Edits to an antibody Fv against a Porphyromonas redox-active protein

The target was a redox-active protein, or possibly one domain of it, from an unclassified Porphyromonas. The site comprised helices and adjoining loops bearing both acidic and hydrophobic side chains.

Target sequence: MASTFFHNASNNWNCAQSVHKSQQELTGLTDDDIELIYRSKGGGRAEGGMCGAIYAASSLINAEHSAQLIETFRQRAGGLTCAELKGKYNRPCSALVDMAQEILLATQATLNEENR

Starting Fv: VH: QVQLVQSGGEVKKPGASVKVSCKASGYTFTYSAISWVRQAPGQGLEWMGWILVIDGKTNYEQKFQGRVTMTTDTSTGTAYMELRSLTSDDTAVYYCARSKFVYLSGLLIIIMDVWGQGTTVTVSS VL: DIQLTQSPDSLAVSLGERATINCKSSQSLLNSAAGLNGLAWYQQKPGQPPKLLIYWASRRESGVPDRFSGSGSGTDFTLTISSLQAEDVAVYYCQQYSSETFTFGGGTKVDIK

Structure prediction before any mutation:
Amino acid sequence: MASTFFHNASNNWNCAQSVHKSQQELTGLTDDDIELIYRSKGGGRAEGGMCGAIYAASSLINAEHSAQLIETFRQRAGGLTCAELKGKYNRPCSALVDMAQEILLATQATLNEENR
Amino acid sequence: QVQLVQSGGEVKKPGASVKVSCKASGYTFTYSAISWVRQAPGQGLEWMGWILVIDGKTNYEQKFQGRVTMTTDTSTGTAYMELRSLTSDDTAVYYCARSKFVYLSGLLIIIMDVWGQGTTVTVSS
Amino acid sequence: DIQLTQSPDSLAVSLGERATINCKSSQSLLNSAAGLNGLAWYQQKPGQPPKLLIYWASRRESGVPDRFSGSGSGTDFTLTISSLQAEDVAVYYCQQYSSETFTFGGGTKVDIK
Repeated sequence: MASTFFHNASNNWNCAQSVHKSQQELTGLTDDDIELIYRSKGGGRAEGGMCGAIYAASSLINAEHSAQLIETFRQRAGGLTCAELKGKYNRPCSALVDMAQEILLATQATLNEENR
Repeated sequence: QVQLVQSGGEVKKPGASVKVSCKASGYTFTYSAISWVRQAPGQGLEWMGWILVIDGKTNYEQKFQGRVTMTTDTSTGTAYMELRSLTSDDTAVYYCARSKFVYLSGLLIIIMDVWGQGTTVTVSS
Repeated sequence: DIQLTQSPDSLAVSLGERATINCKSSQSLLNSAAGLNGLAWYQQKPGQPPKLLIYWASRRESGVPDRFSGSGSGTDFTLTISSLQAEDVAVYYCQQYSSETFTFGGGTKVDIK
């Protein structure tokens, strides 16, 4: 579960980094790559104030499919921004991280079926 | 651990096609990109294209557009590159390479971190 | 298209001496979103496939000896082998990944003097 990396003792990673770490076998990014690229994408600092978890998940799939992935997250979580999700719906970050990972894995499974 | 094993060398006549296989192991194949690079005798490296395994999206170098097809078989963990209408200029060693990849501001970044052993294709009359 | 020009085409260096290889790009390789240059260096020993040495212009791949270092930004990049070893006899290639259409430099052959 991606939430196991959220604020872990070794790296103190944010939501975006936690999602990317959970997919490390997929991407081949090192821990240093995740630190360098995604440190600035947590805490509402991603473009438009987007939740870091869904921002990271959308970066792991091409643009053609990322819009649907983002929309699925918006429907399930009730919003896209940290302000909406934390302020309005009181969603814990660890739950958002795991939700983003779940939606990503489901999207990837659908793409694998279509590629067969 | 991570390994790419390519099919054996081939000798072809001009006008024929060749299909080179690249068997991946030691990692989750569906979550990678595969690039194909060739090297003519005594020459440098020439990038031919890449394929994203997850969705089958390809990007071919303009020189090969219309002559090359890159595919994957996810059930066997194998990538394929087919080059058609061969000429003697296509005599080369053909490499597959697995890529680290990341999208950054919509750009796909591919870094070839693991390479196959190469497949020699000889095109002669 | 981004063209990469390597210099020199070949060099001979005494064992234990420094080898310096240059790669010049026709366009900036700086990815402004990441603040990183999309440039890699590969080593190809005789009869072997290429091996990744350096990515993001200066990041050593795991298992690459400390004597290999990359530097530069924008259009001008350098691979340095600080103390050439016998096993470093190879051709070295730069490669850009700042666009989706990748290109390689022409290669630099490094030999022992």

Nothing was measured; all structures and effects on binding were computed. Binder residues are marked HC (heavy chain) or LC (light chain) and numbered sequentially along each chain. Each trial modified the best design so far, the incumbent, and edits were carried forward only where stated.

Trial 1 made LC S98F at a CDR-L3 serine with no stable target contact. The edit was predicted to impair binding. The variant could not be placed reliably on the target, and the contacts offered no explanation.

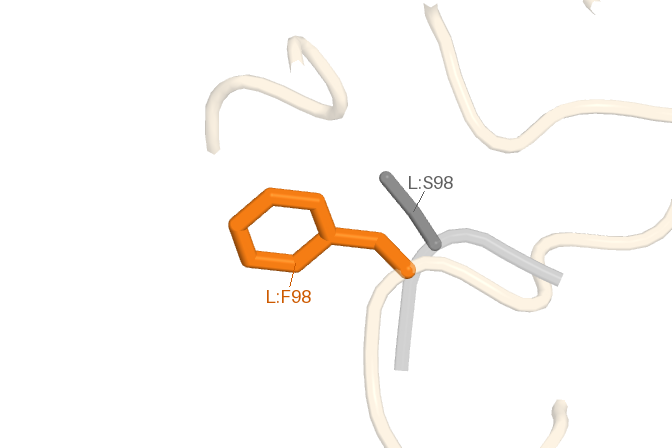
LC S98F, with no target residue near enough to draw; close-ups show old side chains gray, new ones orange and target residues blue. Dashes in these pictures mark polar contacts in a single prediction; the text goes by what most predictions agree on, which may be fewer bonds.

Trial 2 made HC Y31D/I54A/D55F. In CDR-H1, Tyr31 lay against target Leu26 and Gln108; in CDR-H2, Ile54 contacted target Leu111 and Asn115, and Asp55 hydrogen-bonded to target Asn62. Predicted affinity decreased. No dependable pose emerged, but shrinking two packing side chains may have contributed.

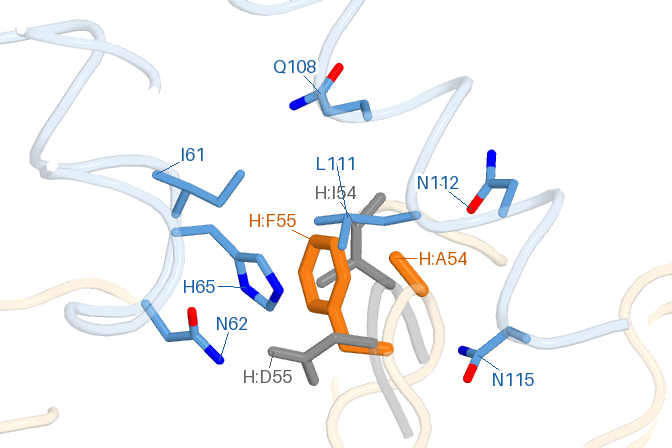
HC I54A/D55F, overlaid on the earlier pose, near target Asn62, Leu111 and Asn115.

Trial 3, HC Y27L, replaced a CDR-H1 tyrosine lacking persistent contacts. It was predicted to be neutral. Leucine also stayed unengaged, suggesting that the ring mattered little in this pose.

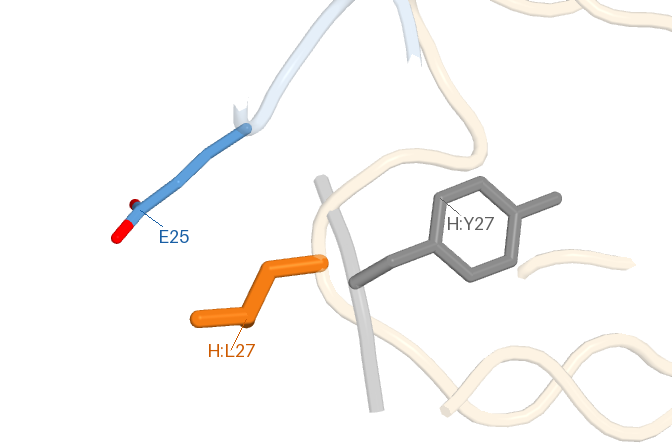
HC Y27L near target Glu25.

Trial 4, HC S32E/I54M/D55E, altered Ser32, which grazed target Leu26, and the CDR-H2 pair facing target Asn62, Leu111 and Asn115. The combination was computed to be unfavorable. Its pose was uncertain, though extra negative charge may have suited this acidic site poorly.

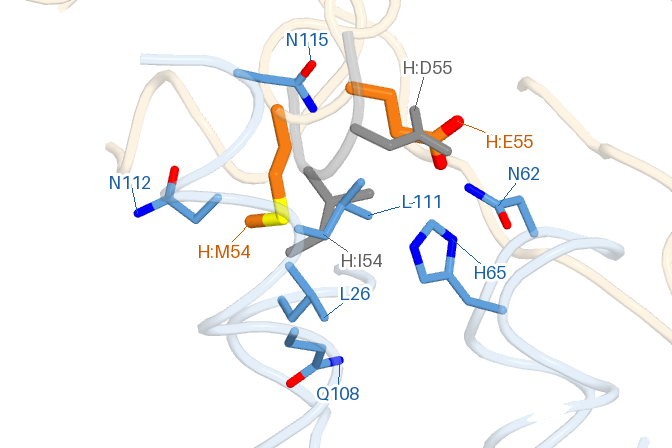
HC I54M/D55E near target Asn62, Leu111 and Asn115.

Trial 5 joined HC Y31T/K100D to LC L36W. HC Tyr31 met target Leu26 and Gln108, HC Lys100 (CDR-H3) brushed target Thr27, Gly28 and Asp33, and LC Leu36 (CDR-L1) rested on target Leu36. These edits were predicted to diminish binding. No clear pose resulted; repulsion between the new aspartate and target Asp33 was one possible cause.

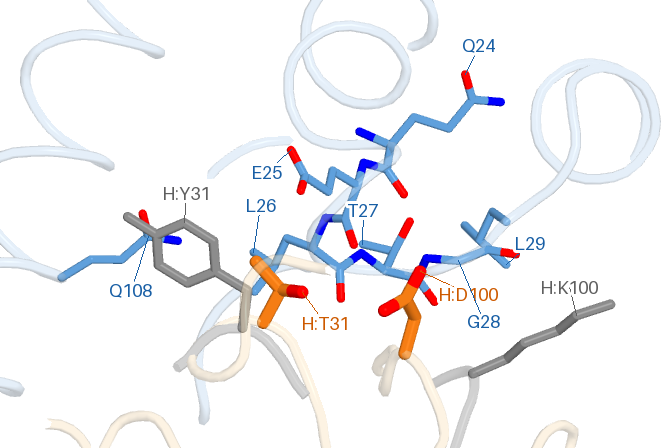
HC Y31T/K100D, overlaid on the earlier pose, near target Leu26, Gly28 and Gln108.

Trial 6, HC T30S/Y31F/I54K, changed Thr30, which skimmed target Asn112, and the residues covering target Leu26 and Leu111. It was predicted to be deleterious. New contacts could not be assigned, but losing the tyrosine hydroxyl or placing a charge against leucine could have been costly.

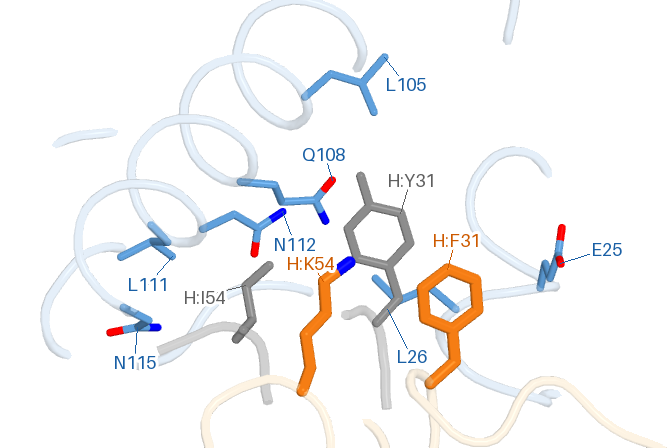
HC Y31F/I54K near target Leu26, Gln108 and Leu111.

Trial 7 combined HC I109F/I111G with LC R59N. Neither CDR-H3 isoleucine had a lasting contact, whereas LC Arg59 (CDR-L2) formed a salt bridge with target Asp33. Predicted affinity increased, and the variant became the incumbent. Both HC positions stayed unengaged, and LC Asn59 only grazed target Leu36. However, HC Tyr31 and Lys100 gained hydrogen bonds to the backbone of target Leu60 and Gly28, respectively, and HC Tyr103 gained packing against that leucine. CDR-H2 lost its contacts with target Leu111 and Asn62. The benefit probably arose indirectly as the loops resettled, with no single edit isolated.

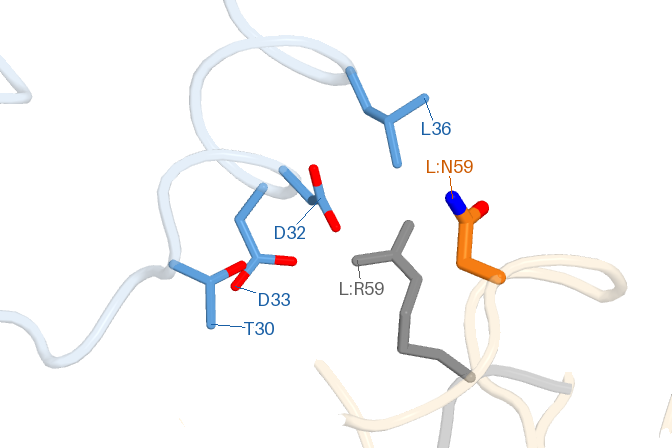
LC R59N near target Asp33 and Leu36.

Trial 8 paired HC V102Y/Y103E with LC Y55F. In CDR-H3, Val102 sat on target Leu29 and Tyr103 stretched along target Ser59 to Asn62; framework LC Tyr55 lightly touched target Thr30, Asp32 and Asp33. The set was predicted to impair binding severely. No reliable pose remained, perhaps because a bulky ring replaced the valine while an acid displaced broad aromatic packing.

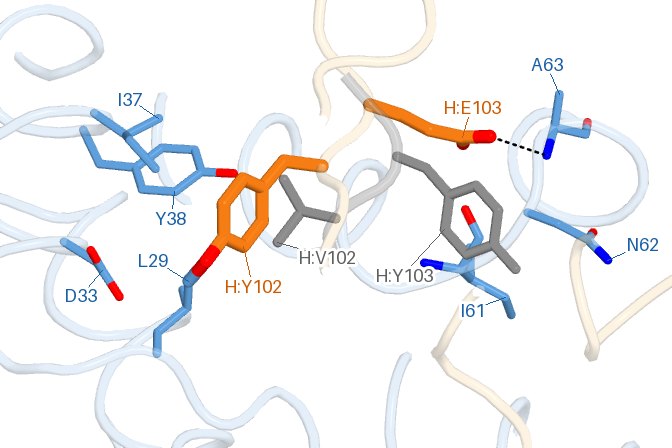
HC V102Y/Y103E near target Leu29, Tyr38, Ile61 and Asn62.

Trial 9, HC F29A, truncated a CDR-H1 phenylalanine without stable target contacts. It was predicted to boost binding and was retained. HC Ala29 packed against target Thr27, HC Tyr27 contacted target Glu25 and hydrogen-bonded to its backbone, and HC Thr30 formed a backbone-to-backbone bond with target Leu26. HC Thr28 and Ile110 lost packing on target Leu26 and Leu29, respectively. Removing the ring probably let CDR-H1 align with the target's main chain.

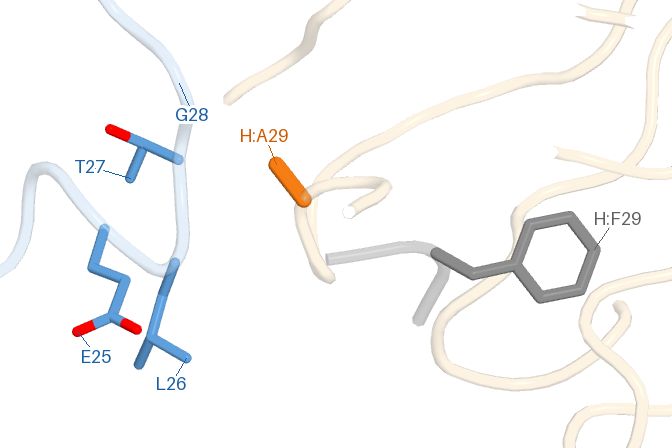
HC F29A, with the old binder overlaid on the new pose, near target Glu25 to Gly28.

Trial 10, LC Y55M, replaced the tyrosine bordering target Thr30, Asp32 and Asp33. Predicted affinity was essentially unchanged. Methionine brushed target Asp33 and LC Leu36 reached target Ile37; the peripheral ring appeared dispensable.

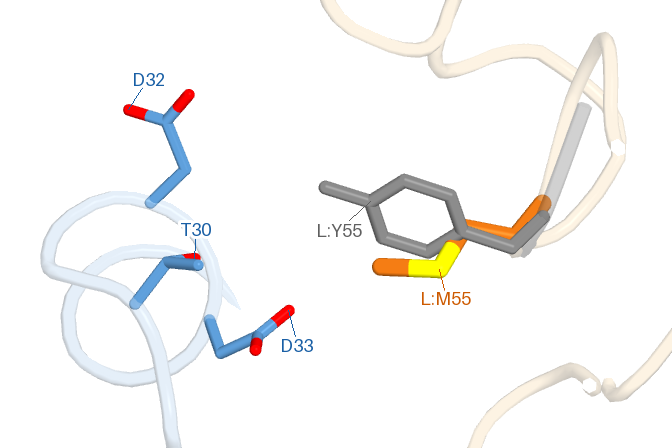
LC Y55M near target Thr30, Asp32 and Asp33.

Trial 11 made HC I54V/K100L/Y103F. HC Ile54 now only grazed target Asn115, HC Lys100 engaged target Gly28 and Leu29 and formed a salt bridge with Asp33, and HC Tyr103 covered target Ser59 to Asn62. Predicted affinity decreased sharply. Valine made no stable contact, and phenylalanine preserved the tyrosine's interactions. Leucine kept the lysine's packing but lost its hydrogen bond and salt bridge, the likeliest cause, although not tested alone.

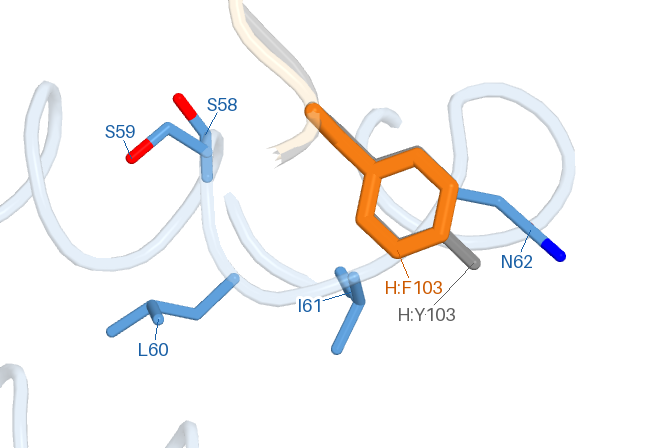
HC Y103F near target Ser58 to Asn62.

Trial 12 combined HC I54V with LC L36I/Y55E, at positions that respectively grazed target Asn115, packed against target Leu36 and bordered target Asp33. It was computed to be unfavorable. Valine kept its marginal contact, isoleucine loosened the packing, and glutamate lay near target Asp33, plausibly repelling it. HC Tyr31 also lost a hydrogen bond to target Gln108, and HC Lys100 its packing on target Leu29.

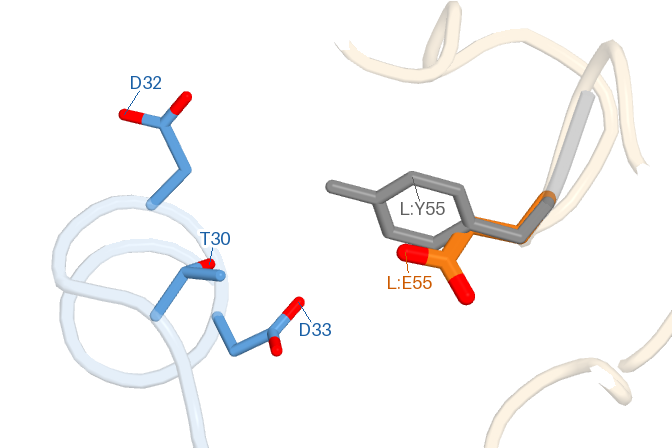
LC Y55E near target Thr30, Asp32 and Asp33.

Trial 13 made HC L104T/S105P/I110T in CDR-H3, where Leu104 lay against target Tyr38 and Tyr55, Ser105 was unengaged, and Ile110 met target Asp33. The edits were predicted to improve binding and entered the incumbent. Of the new residues, only HC Thr110 touched the target, lightly at Leu29. LC Leu36 and Trp56 gained packing on target Ile37, while HC Tyr31 lost its bond to target Gln108. A reshaped or stiffer loop may have let the LC settle closer.

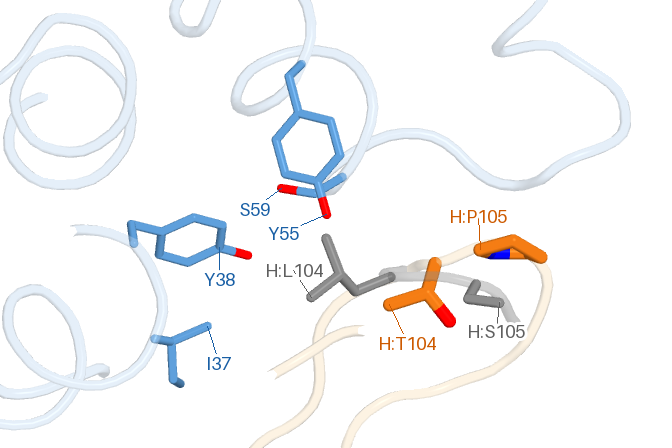
HC L104T/S105P near target Ile37, Tyr38, Tyr55 and Ser59.

Trial 14 applied HC V53L/T104L and LC S98F to three residues without persistent contacts. Together they were predicted to be neutral. Only the restored HC Leu104 engaged, packing against target Tyr55, Ser58 and Ser59 and bonding through its backbone to target Tyr38. HC Tyr31 regained its bond to target Gln108, while LC Asn59 lost packing on target Leu36. Gains and costs may have cancelled, since LC S98F alone had earlier been computed to be unfavorable.

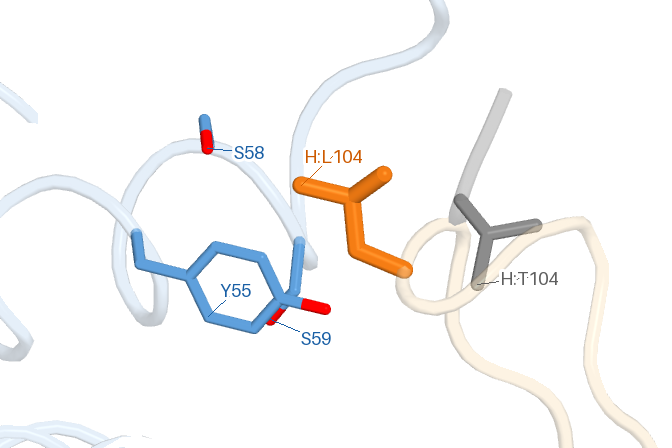
HC T104L near target Tyr55, Ser58 and Ser59.

Trial 15, LC T101S, changed an unengaged CDR-L3 threonine. Predicted affinity stayed about level. Serine likewise found no partner, so the lost methyl group probably contributed little.

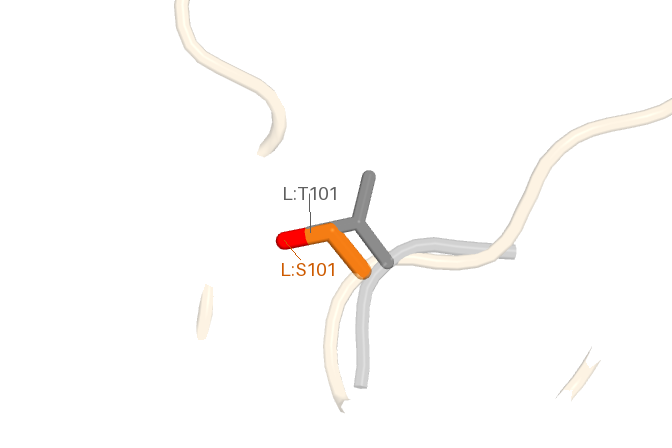
LC T101S, with no target residue near enough to draw.

Trial 16 joined HC T30S/Y31N to LC L36K. Both HC residues made backbone bonds to target Leu26; HC Tyr31 also covered target Leu26, Thr27 and Leu60 and bonded to the last one's backbone. LC Leu36 rested on target Leu36 and Ile37. The set was predicted to be strongly deleterious. The bonds to target Leu26 survived, but asparagine lost the tyrosine's other contacts and lysine lost target Ile37. Reduced nonpolar packing was a likely contributor.

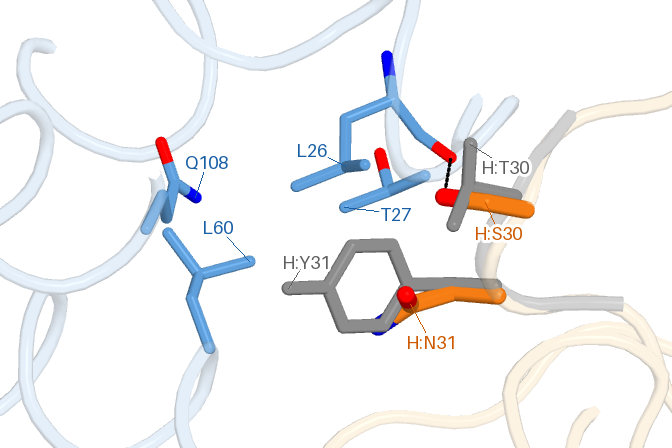
HC T30S/Y31N near target Leu26, Thr27 and Leu60.

Trial 17 combined HC K100N/Y103N with LC N59L. The lysine held target Gly28, Leu29 and Asp33, the tyrosine spanned target Ser59 to Asn62, and LC Asn59 met target Leu36. The edits were predicted to diminish binding greatly. HC Asn100 merely packed against target Thr27 and Gly28, while HC Asn103 lost target Leu60 but bonded to the backbone of target Ile61. LC Leu59 added target Asp32, and LC Tyr55 bonded to target Asp33. These gains apparently could not replace the charge and ring.

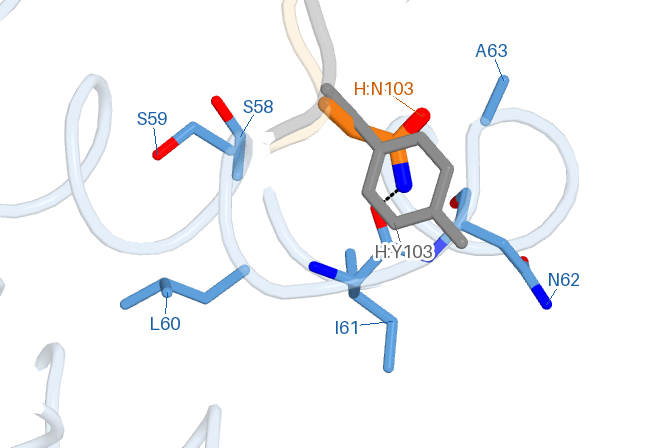
HC Y103N near target Ser59, Leu60, Ile61 and Asn62.

The best design came from trial 13 and carried HC F29A/L104T/S105P/I109F/I110T/I111G with LC R59N. Its predicted binding was far better than that of the starting Fv, and its interface was modelled with moderate confidence.

Final Fv: VH: QVQLVQSGGEVKKPGASVKVSCKASGYTATYSAISWVRQAPGQGLEWMGWILVIDGKTNYEQKFQGRVTMTTDTSTGTAYMELRSLTSDDTAVYYCARSKFVYTPGLLFTGMDVWGQGTTVTVSS VL: DIQLTQSPDSLAVSLGERATINCKSSQSLLNSAAGLNGLAWYQQKPGQPPKLLIYWASNRESGVPDRFSGSGSGTDFTLTISSLQAEDVAVYYCQQYSSETFTFGGGTKVDIK

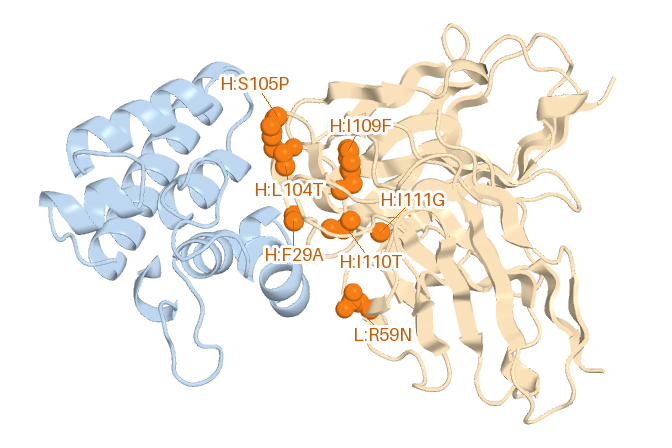
The final complex, with the target pale blue, the binder pale orange and side chains differing from the start as orange spheres.

Overall, the predictions favored three HC anchors: a tyrosine at 31 against target Leu26 and Leu60, a positively charged lysine at 100 reaching target Gly28 and Asp33, and an aromatic ring at 103 along target Ser59 to Asn62. Hydrophobic LC Leu36 and Trp56 complemented them over target Leu36 and Ile37. These preferences were inferred from contacts and combined edits; only the benefit of a small residue at HC 29 was isolated. Predicted gains came with edits around the anchors that apparently seated them better. The predictions argued against short polar replacements for the anchor rings, removing the charge at HC 100, adding charge at LC 36, and placing acids near target Asp33.